# Reshaping a minibinder for a YokE-like PH domain

The target, a YokE-like PH domain-containing protein from the Terrabacteria group: MPESQLKKFGHLTRAHLEPGEQLLDIAVVQPLRGASGVGFGVARAVGSAIAQVGAVKGGKGTIADSFPHDLPLGTNMLTVTDRRVLFLYADATRKAARPLWGVPRSAVLGVERRPRLQVMAKFRLHFEDGSSVSILTMRRRSIDSLANVLGSARRQK

The starting binder, 65 residues long: ESLLEELKKNPGNQYEVFLKYLKKLFKEKGISEFTYDFFEAMIDPDYTIKEYLQALAYIEKYINQ

The binder's third helix lies against a largely hydrophobic patch formed by target F9, L12, V28, M77 and A90. The following loop and fourth helix meet target V119, M120 and M138, near the positive charges of R116, R140 and R141.

All structures and binding outcomes here are computed rather than measured. Each variant is made from, and compared with, the template, meaning the best design so far. Replacements are always in the binder.

## E51->I

Binder E51, in the fourth helix, forms salt bridges with target R116 and R140 and rests against V119. Is predicted binding enhanced by E51->I?

Result: No, it is greatly diminished, and no reliable complex emerges. Isoleucine is hydrophobic but cannot pair with arginine, so the lost charge probably matters.

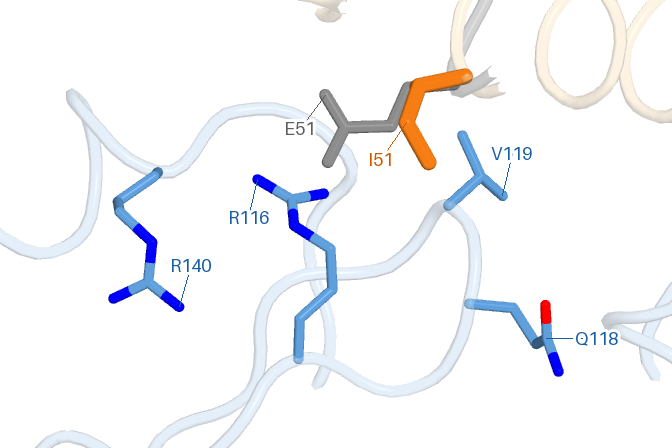
E51->I beside target R116, V119 and R140, with the old side chain gray, the new one orange and target residues blue. These views use one predicted model apiece and draw its polar contacts as dashes; the discussion ignores those that don't recur across predictions.

## F34->H + F39->N

In the third helix, binder F34 sits among target L12, A90, D91, A92 and K95, while F39 covers L73 and G74. Would F34->H + F39->N lose grip on the target?

Result: Yes, its predicted grip loosens sharply, leaving the placement uncertain. Both replacements trade hydrophobic surface for polar groups, though their effects cannot be separated.

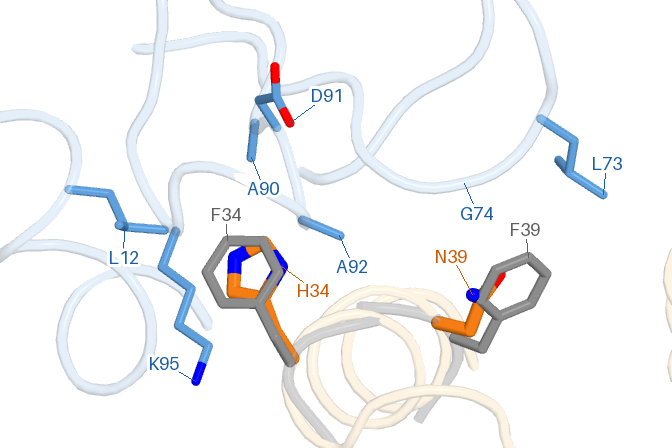
F34->H + F39->N laid onto the template's pose, near target L12, L73, G74 and A90.

## F34->Y

Now only a hydroxyl is added to the binder ring that lies between target L12 and A90. Does F34->Y tighten or loosen the modelled complex?

Result: It loosens it greatly. Y34 trades the old contacts for target R94, and binder F38 loses L12, M77 and A90. The hydroxyl apparently does not fit, and the displaced ring may disturb its neighbor.

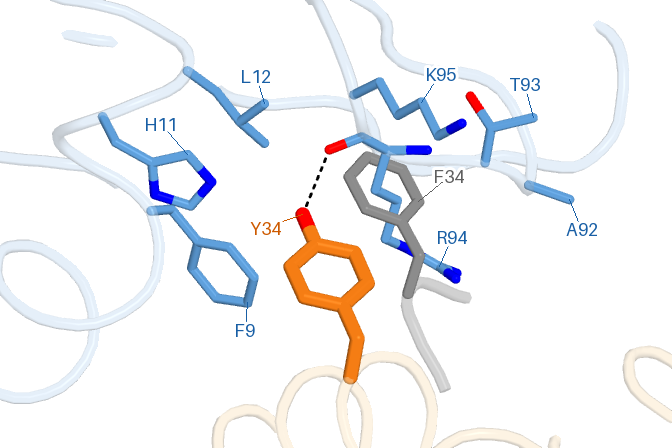
F34->Y with target L12, A92, R94 and K95.

## S32->A + K61->I

Binder S32, in a loop, grazes target A92, and K61, in the fourth helix, only brushes target G37. Is predicted binding enhanced by S32->A + K61->I?

Result: No, it falls steeply, with no dependable docking. Such faint contacts do not explain the loss, and either replacement could be responsible.

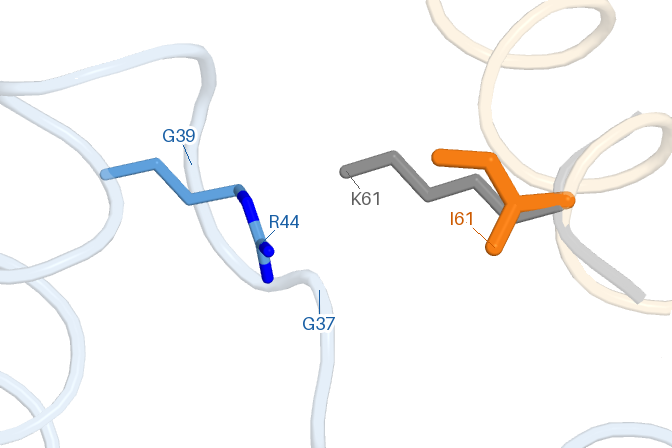
K61->I laid onto the template's pose, near target G37, G39 and R44.

## F39->T + E51->R

Binder F39 lies on target L73 and G74, and E51 pairs with R116 and R140. Would F39->T + E51->R lose grip?

Result: Yes, the predicted grip is far looser and the binder finds no clear position. Threonine offers less surface, and arginine likely repels the target's arginines; either or both may be at fault.

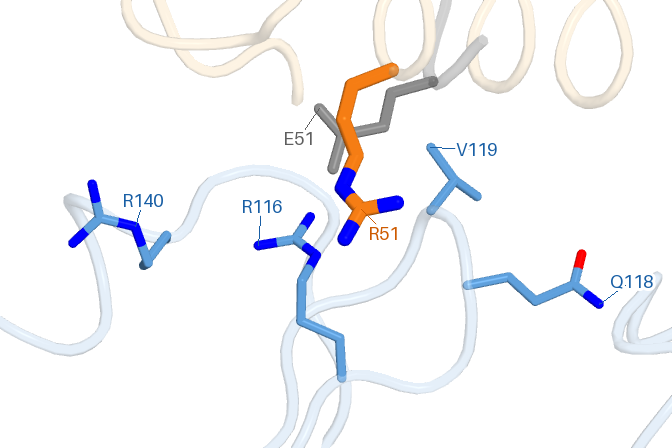
E51->R facing target R116, V119 and R140.

## F38->A

Binder F38 reaches from the third helix to target F9, L12, V28, T75, M77 and A90. In the model, does F38->A tighten or loosen the complex?

Result: It loosens it severely, and no trustworthy arrangement remains. A methyl group presumably leaves this hydrophobic pocket mostly empty.

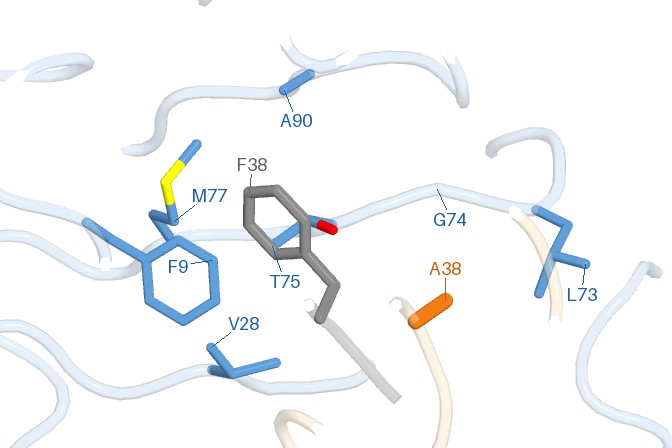
F38->A amid target F9, V28, T75, M77 and A90.

## E51->K

Here lysine alone replaces the binder glutamate that pairs with target R116 and R140. Is predicted binding enhanced by E51->K?

Result: No, it is much diminished, and the docking is unreliable. Hydrophobic and positive replacements both fare badly here, suggesting a need for negative charge.

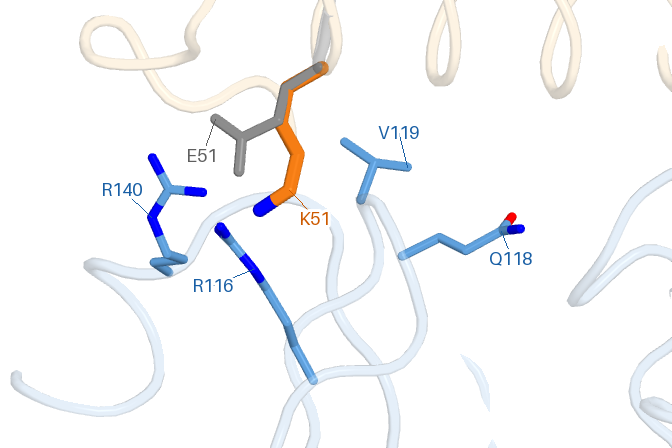
E51->K laid onto the template's pose, near target R116, V119 and R140.

## Y47->G

Binder Y47, in the loop, touches target V119, M138 and R140 and hydrogen-bonds to the M138 backbone. Would Y47->G lose grip?

Result: No, its predicted grip stays about the same, and the template stands. G47 only skims target R140, and binder D37 and A41 lose backbone hydrogen bonds, while K61 gains target V38. The tyrosine seems dispensable, perhaps because glycine lets the loop adjust.

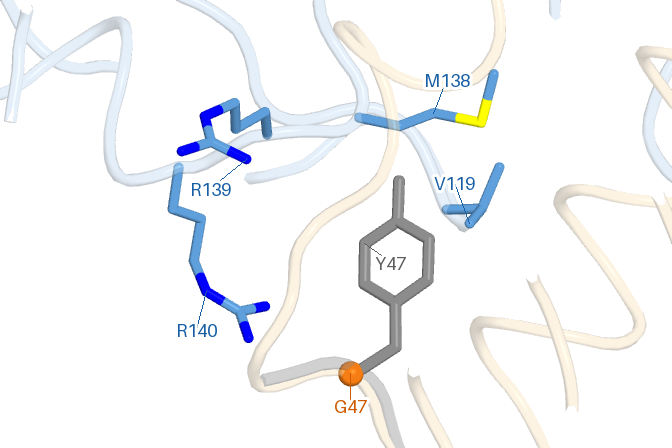
Y47->G with target V119, M138 and R140.

## Y58->N

Binder Y58, in the fourth helix, nestles against target F40, V119, M120 and M138 and hydrogen-bonds to Q118. Does Y58->N tighten or loosen the modelled complex?

Result: It loosens it greatly, with no convincing pose. Asparagine can hydrogen-bond, but is probably too short and polar for this hydrophobic surface.

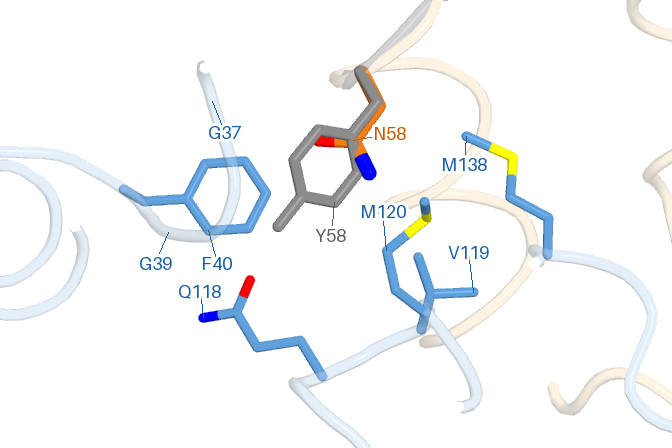
Y58->N laid onto the template's pose, near target F40, Q118, M120 and M138.

## F38->Q

Return to binder F38, in the pocket lined by target F9, V28 and M77. Is predicted binding enhanced by F38->Q?

Result: No, it drops heavily, and the binder cannot be placed with confidence. Glutamine reaches farther than alanine, but burying its amide among hydrophobic groups is likely costly.

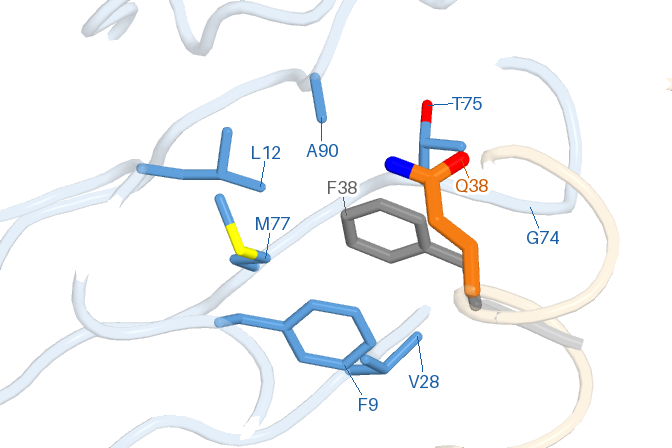
F38->Q laid onto the template's pose, amid target F9, L12, V28 and M77.

## M42->A + Y47->G

Binder M42, in the third helix, contacts target V28, L73, G74 and M138 and shares a backbone hydrogen bond with R139. Y47 lies on target V119, M138 and R140. Would M42->A + Y47->G lose grip?

Result: Yes, its predicted grip loosens. A42 keeps V28, M138 and the backbone bond, but both it and binder F39 lose L73 and G74, and G47 makes no lasting contact. Since Y47->G alone is neutral, the shortened side chain at 42 is the likely cause, alone or through the pairing.

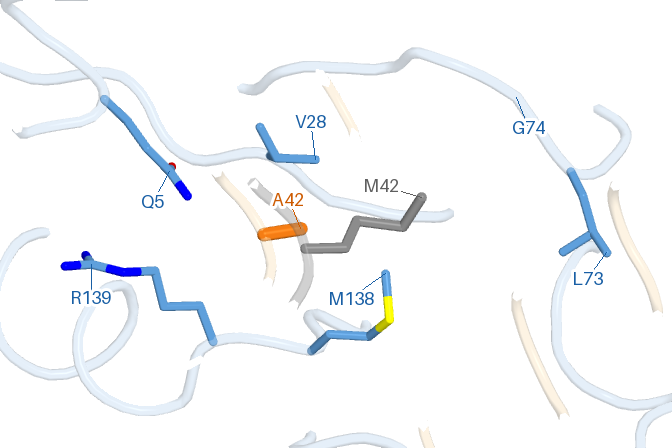
M42->A with target V28, L73, G74, M138 and R139.

## Y58->W

Binder Y58 covers target F40, V119, M120 and M138 and bonds to Q118. In the model, does Y58->W tighten or loosen the complex?

Result: Neither; its strength is about unchanged, and tyrosine stays. W58 keeps target M120 and M138 and meets V38, V42, V46 and L73, without the Q118 bond. Set beside asparagine, this suggests that a large ring matters more than that hydrogen bond.

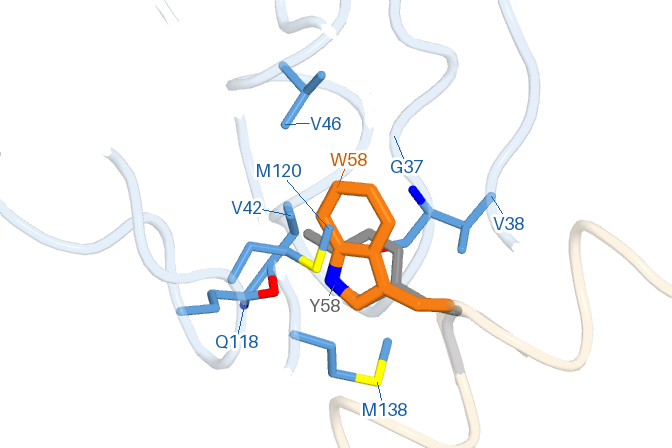
Y58->W with target V38, V42, V46, M120 and M138.

## M42->Q

This time only binder M42 changes, where it meets target V28, L73, G74, M138 and R139. Is predicted binding enhanced by M42->Q?

Result: Yes, enhanced, and this variant becomes the template. Q42 keeps V28 and M138 and, while the R139 bond goes, hydrogen-bonds to the G74 backbone. Binder Y58 and Y62 pick up target L73. Glutamine may suit the spot by combining methionine's reach, which alanine lacks, with a polar tip.

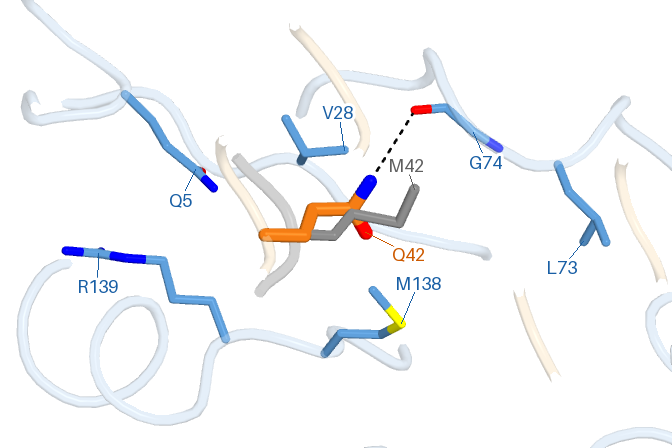
M42->Q with target V28, G74, M138 and R139.

## D44->L + Q54->E

In this template, binder loop residue D44 forms salt bridges with target R140 and R141. Q54, in the fourth helix, touches target Q118 and V119 and bonds to the V119 backbone. Would D44->L + Q54->E lose grip?

Result: No, its predicted grip tightens, and both replacements enter the template. L44 lies along target R139, R140 and R141, and E54 preserves the glutamine's contacts. Binder D46 gains a salt bridge to R140, while Q42 loses its G74 bond. Leucine may suit the arginines' hydrocarbon stems, and glutamate the positive surroundings, but neither is tested alone.

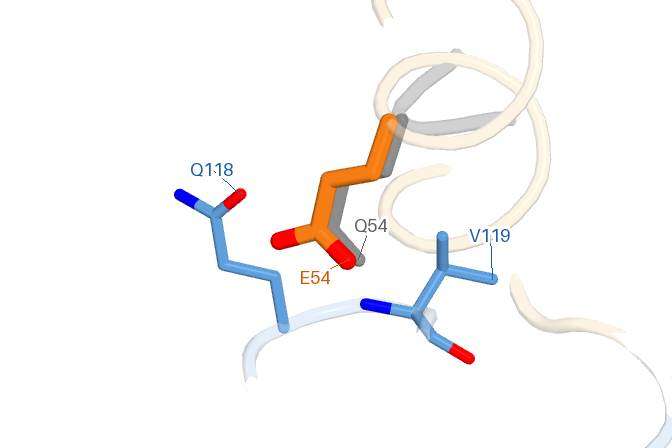
Q54->E beside target Q118 and V119.

## F38->I

Binder F38 still occupies the pocket around target F9, V28 and M77. Does F38->I tighten or loosen the modelled complex?

Result: Neither; it holds about as well, and phenylalanine stays. I38 keeps those contacts, though not L12, T75 or A90. Considering alanine and glutamine in the earlier template, the pocket seems to need hydrophobic bulk, not necessarily a ring.

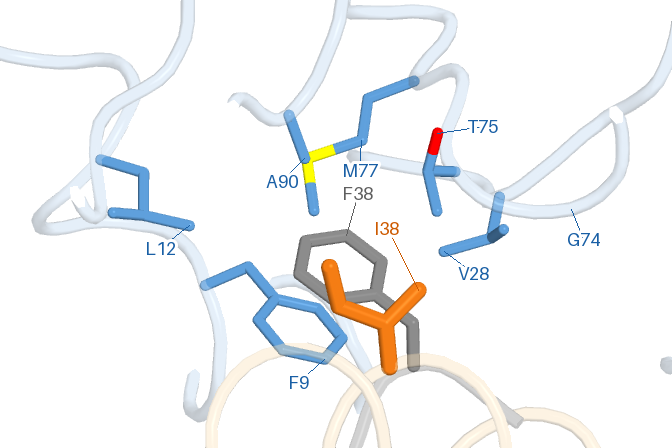
F38->I amid target F9, L12, V28 and M77.

## A41->S

Binder A41, in the third helix, touches target Q5 and F9, and its backbone hydrogen-bonds to Q5. Is predicted binding enhanced by A41->S?

Result: Yes, enhanced, and S41 joins the template. It retains those contacts and adds a side-chain hydrogen bond to Q5. The hydroxyl likely helps by finding a partner while adding little bulk.

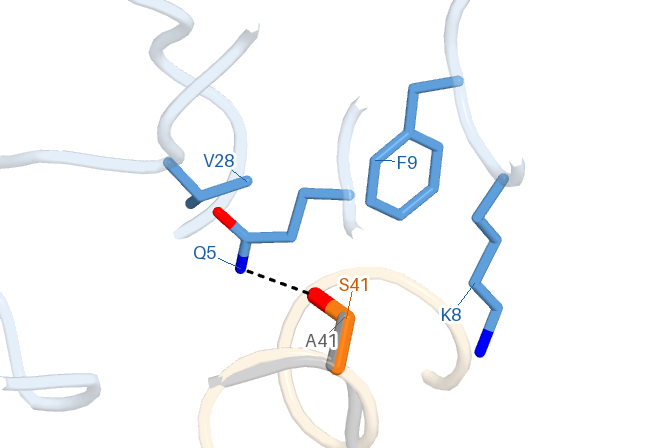
A41->S beside target Q5, K8 and F9.

## Y47->L

Binder Y47 now rests on target V119 and bonds to the M138 backbone. Would Y47->L lose grip?

Result: Yes, its predicted grip loosens drastically, and no credible pose survives. Glycine is tolerated in the earlier template, so the missing hydrogen bond is an incomplete explanation. Branched leucine may fit the loop poorly, or this template may depend more on tyrosine.

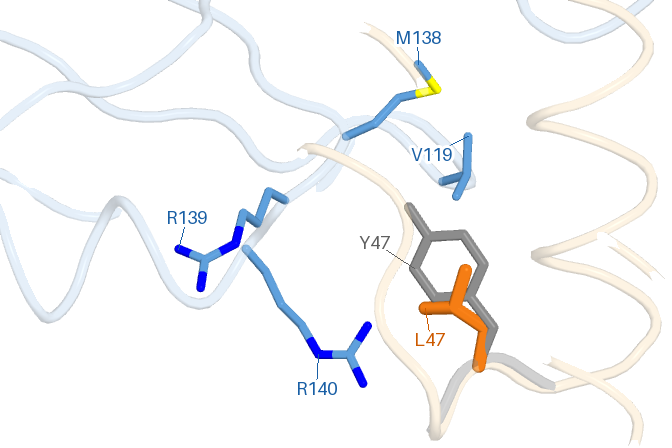
Y47->L laid onto the template's pose, near target V119, M138 and R140.

## Q14->S

Binder Q14, in the second helix, has no persistent contact with the target. Does Q14->S tighten or loosen the modelled complex?

Result: It loosens it greatly. S14 also stays clear of the target, yet the binder shifts and its F34 loses target L12, A90 and K95. Direct contacts at 14 cannot explain this; an effect on the binder's own fold is possible.

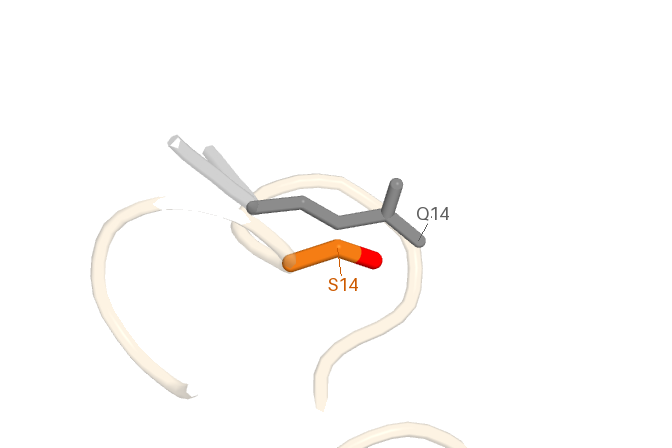
Q14->S, with no target residue close enough to be drawn.

## The overall best design

The best design carries A41->S + M42->Q + D44->L + Q54->E. It is predicted to bind far better than the start, with a confidently modelled interface.

Its sequence: ESLLEELKKNPGNQYEVFLKYLKKLFKEKGISEFTYDFFESQILPDYTIKEYLEALAYIEKYINQ

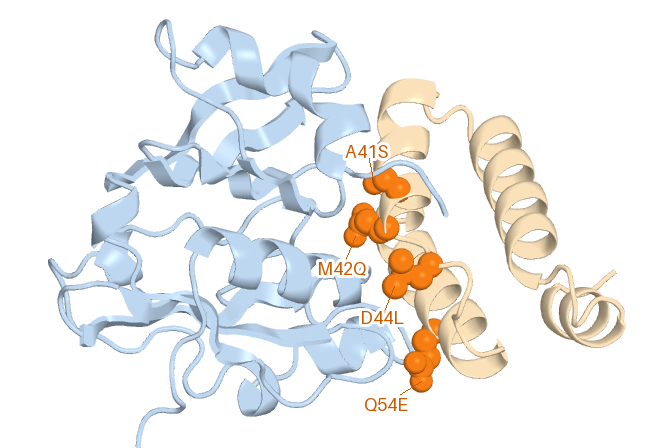
The whole final complex, with the target pale blue, the binder pale orange and the side chains that differ from the start as orange spheres.

## What does this target want?

The predictions favor hydrophobic anchors at three binder positions: phenylalanine at 34 against target L12 and A90, phenylalanine or isoleucine at 38 against F9, V28 and M77, and a large aromatic at 58 against M120 and M138. They also favor glutamate at 51, facing target R116.

Around these, they favor serine at binder position 41 to bond with target Q5, glutamine at 42 beside V28 and M138, and leucine at 44 together with glutamate at 54. Binder D46 pairs with target R140 and R141 in the final model, though it is never varied.

They argue against tyrosine at 34, tiny or polar residues at 38, asparagine at 58, hydrophobic or positive residues at 51, and leucine at 47. Even binder positions with little or no target contact, such as 14, call for care, since a replacement there can unsettle the modelled complex.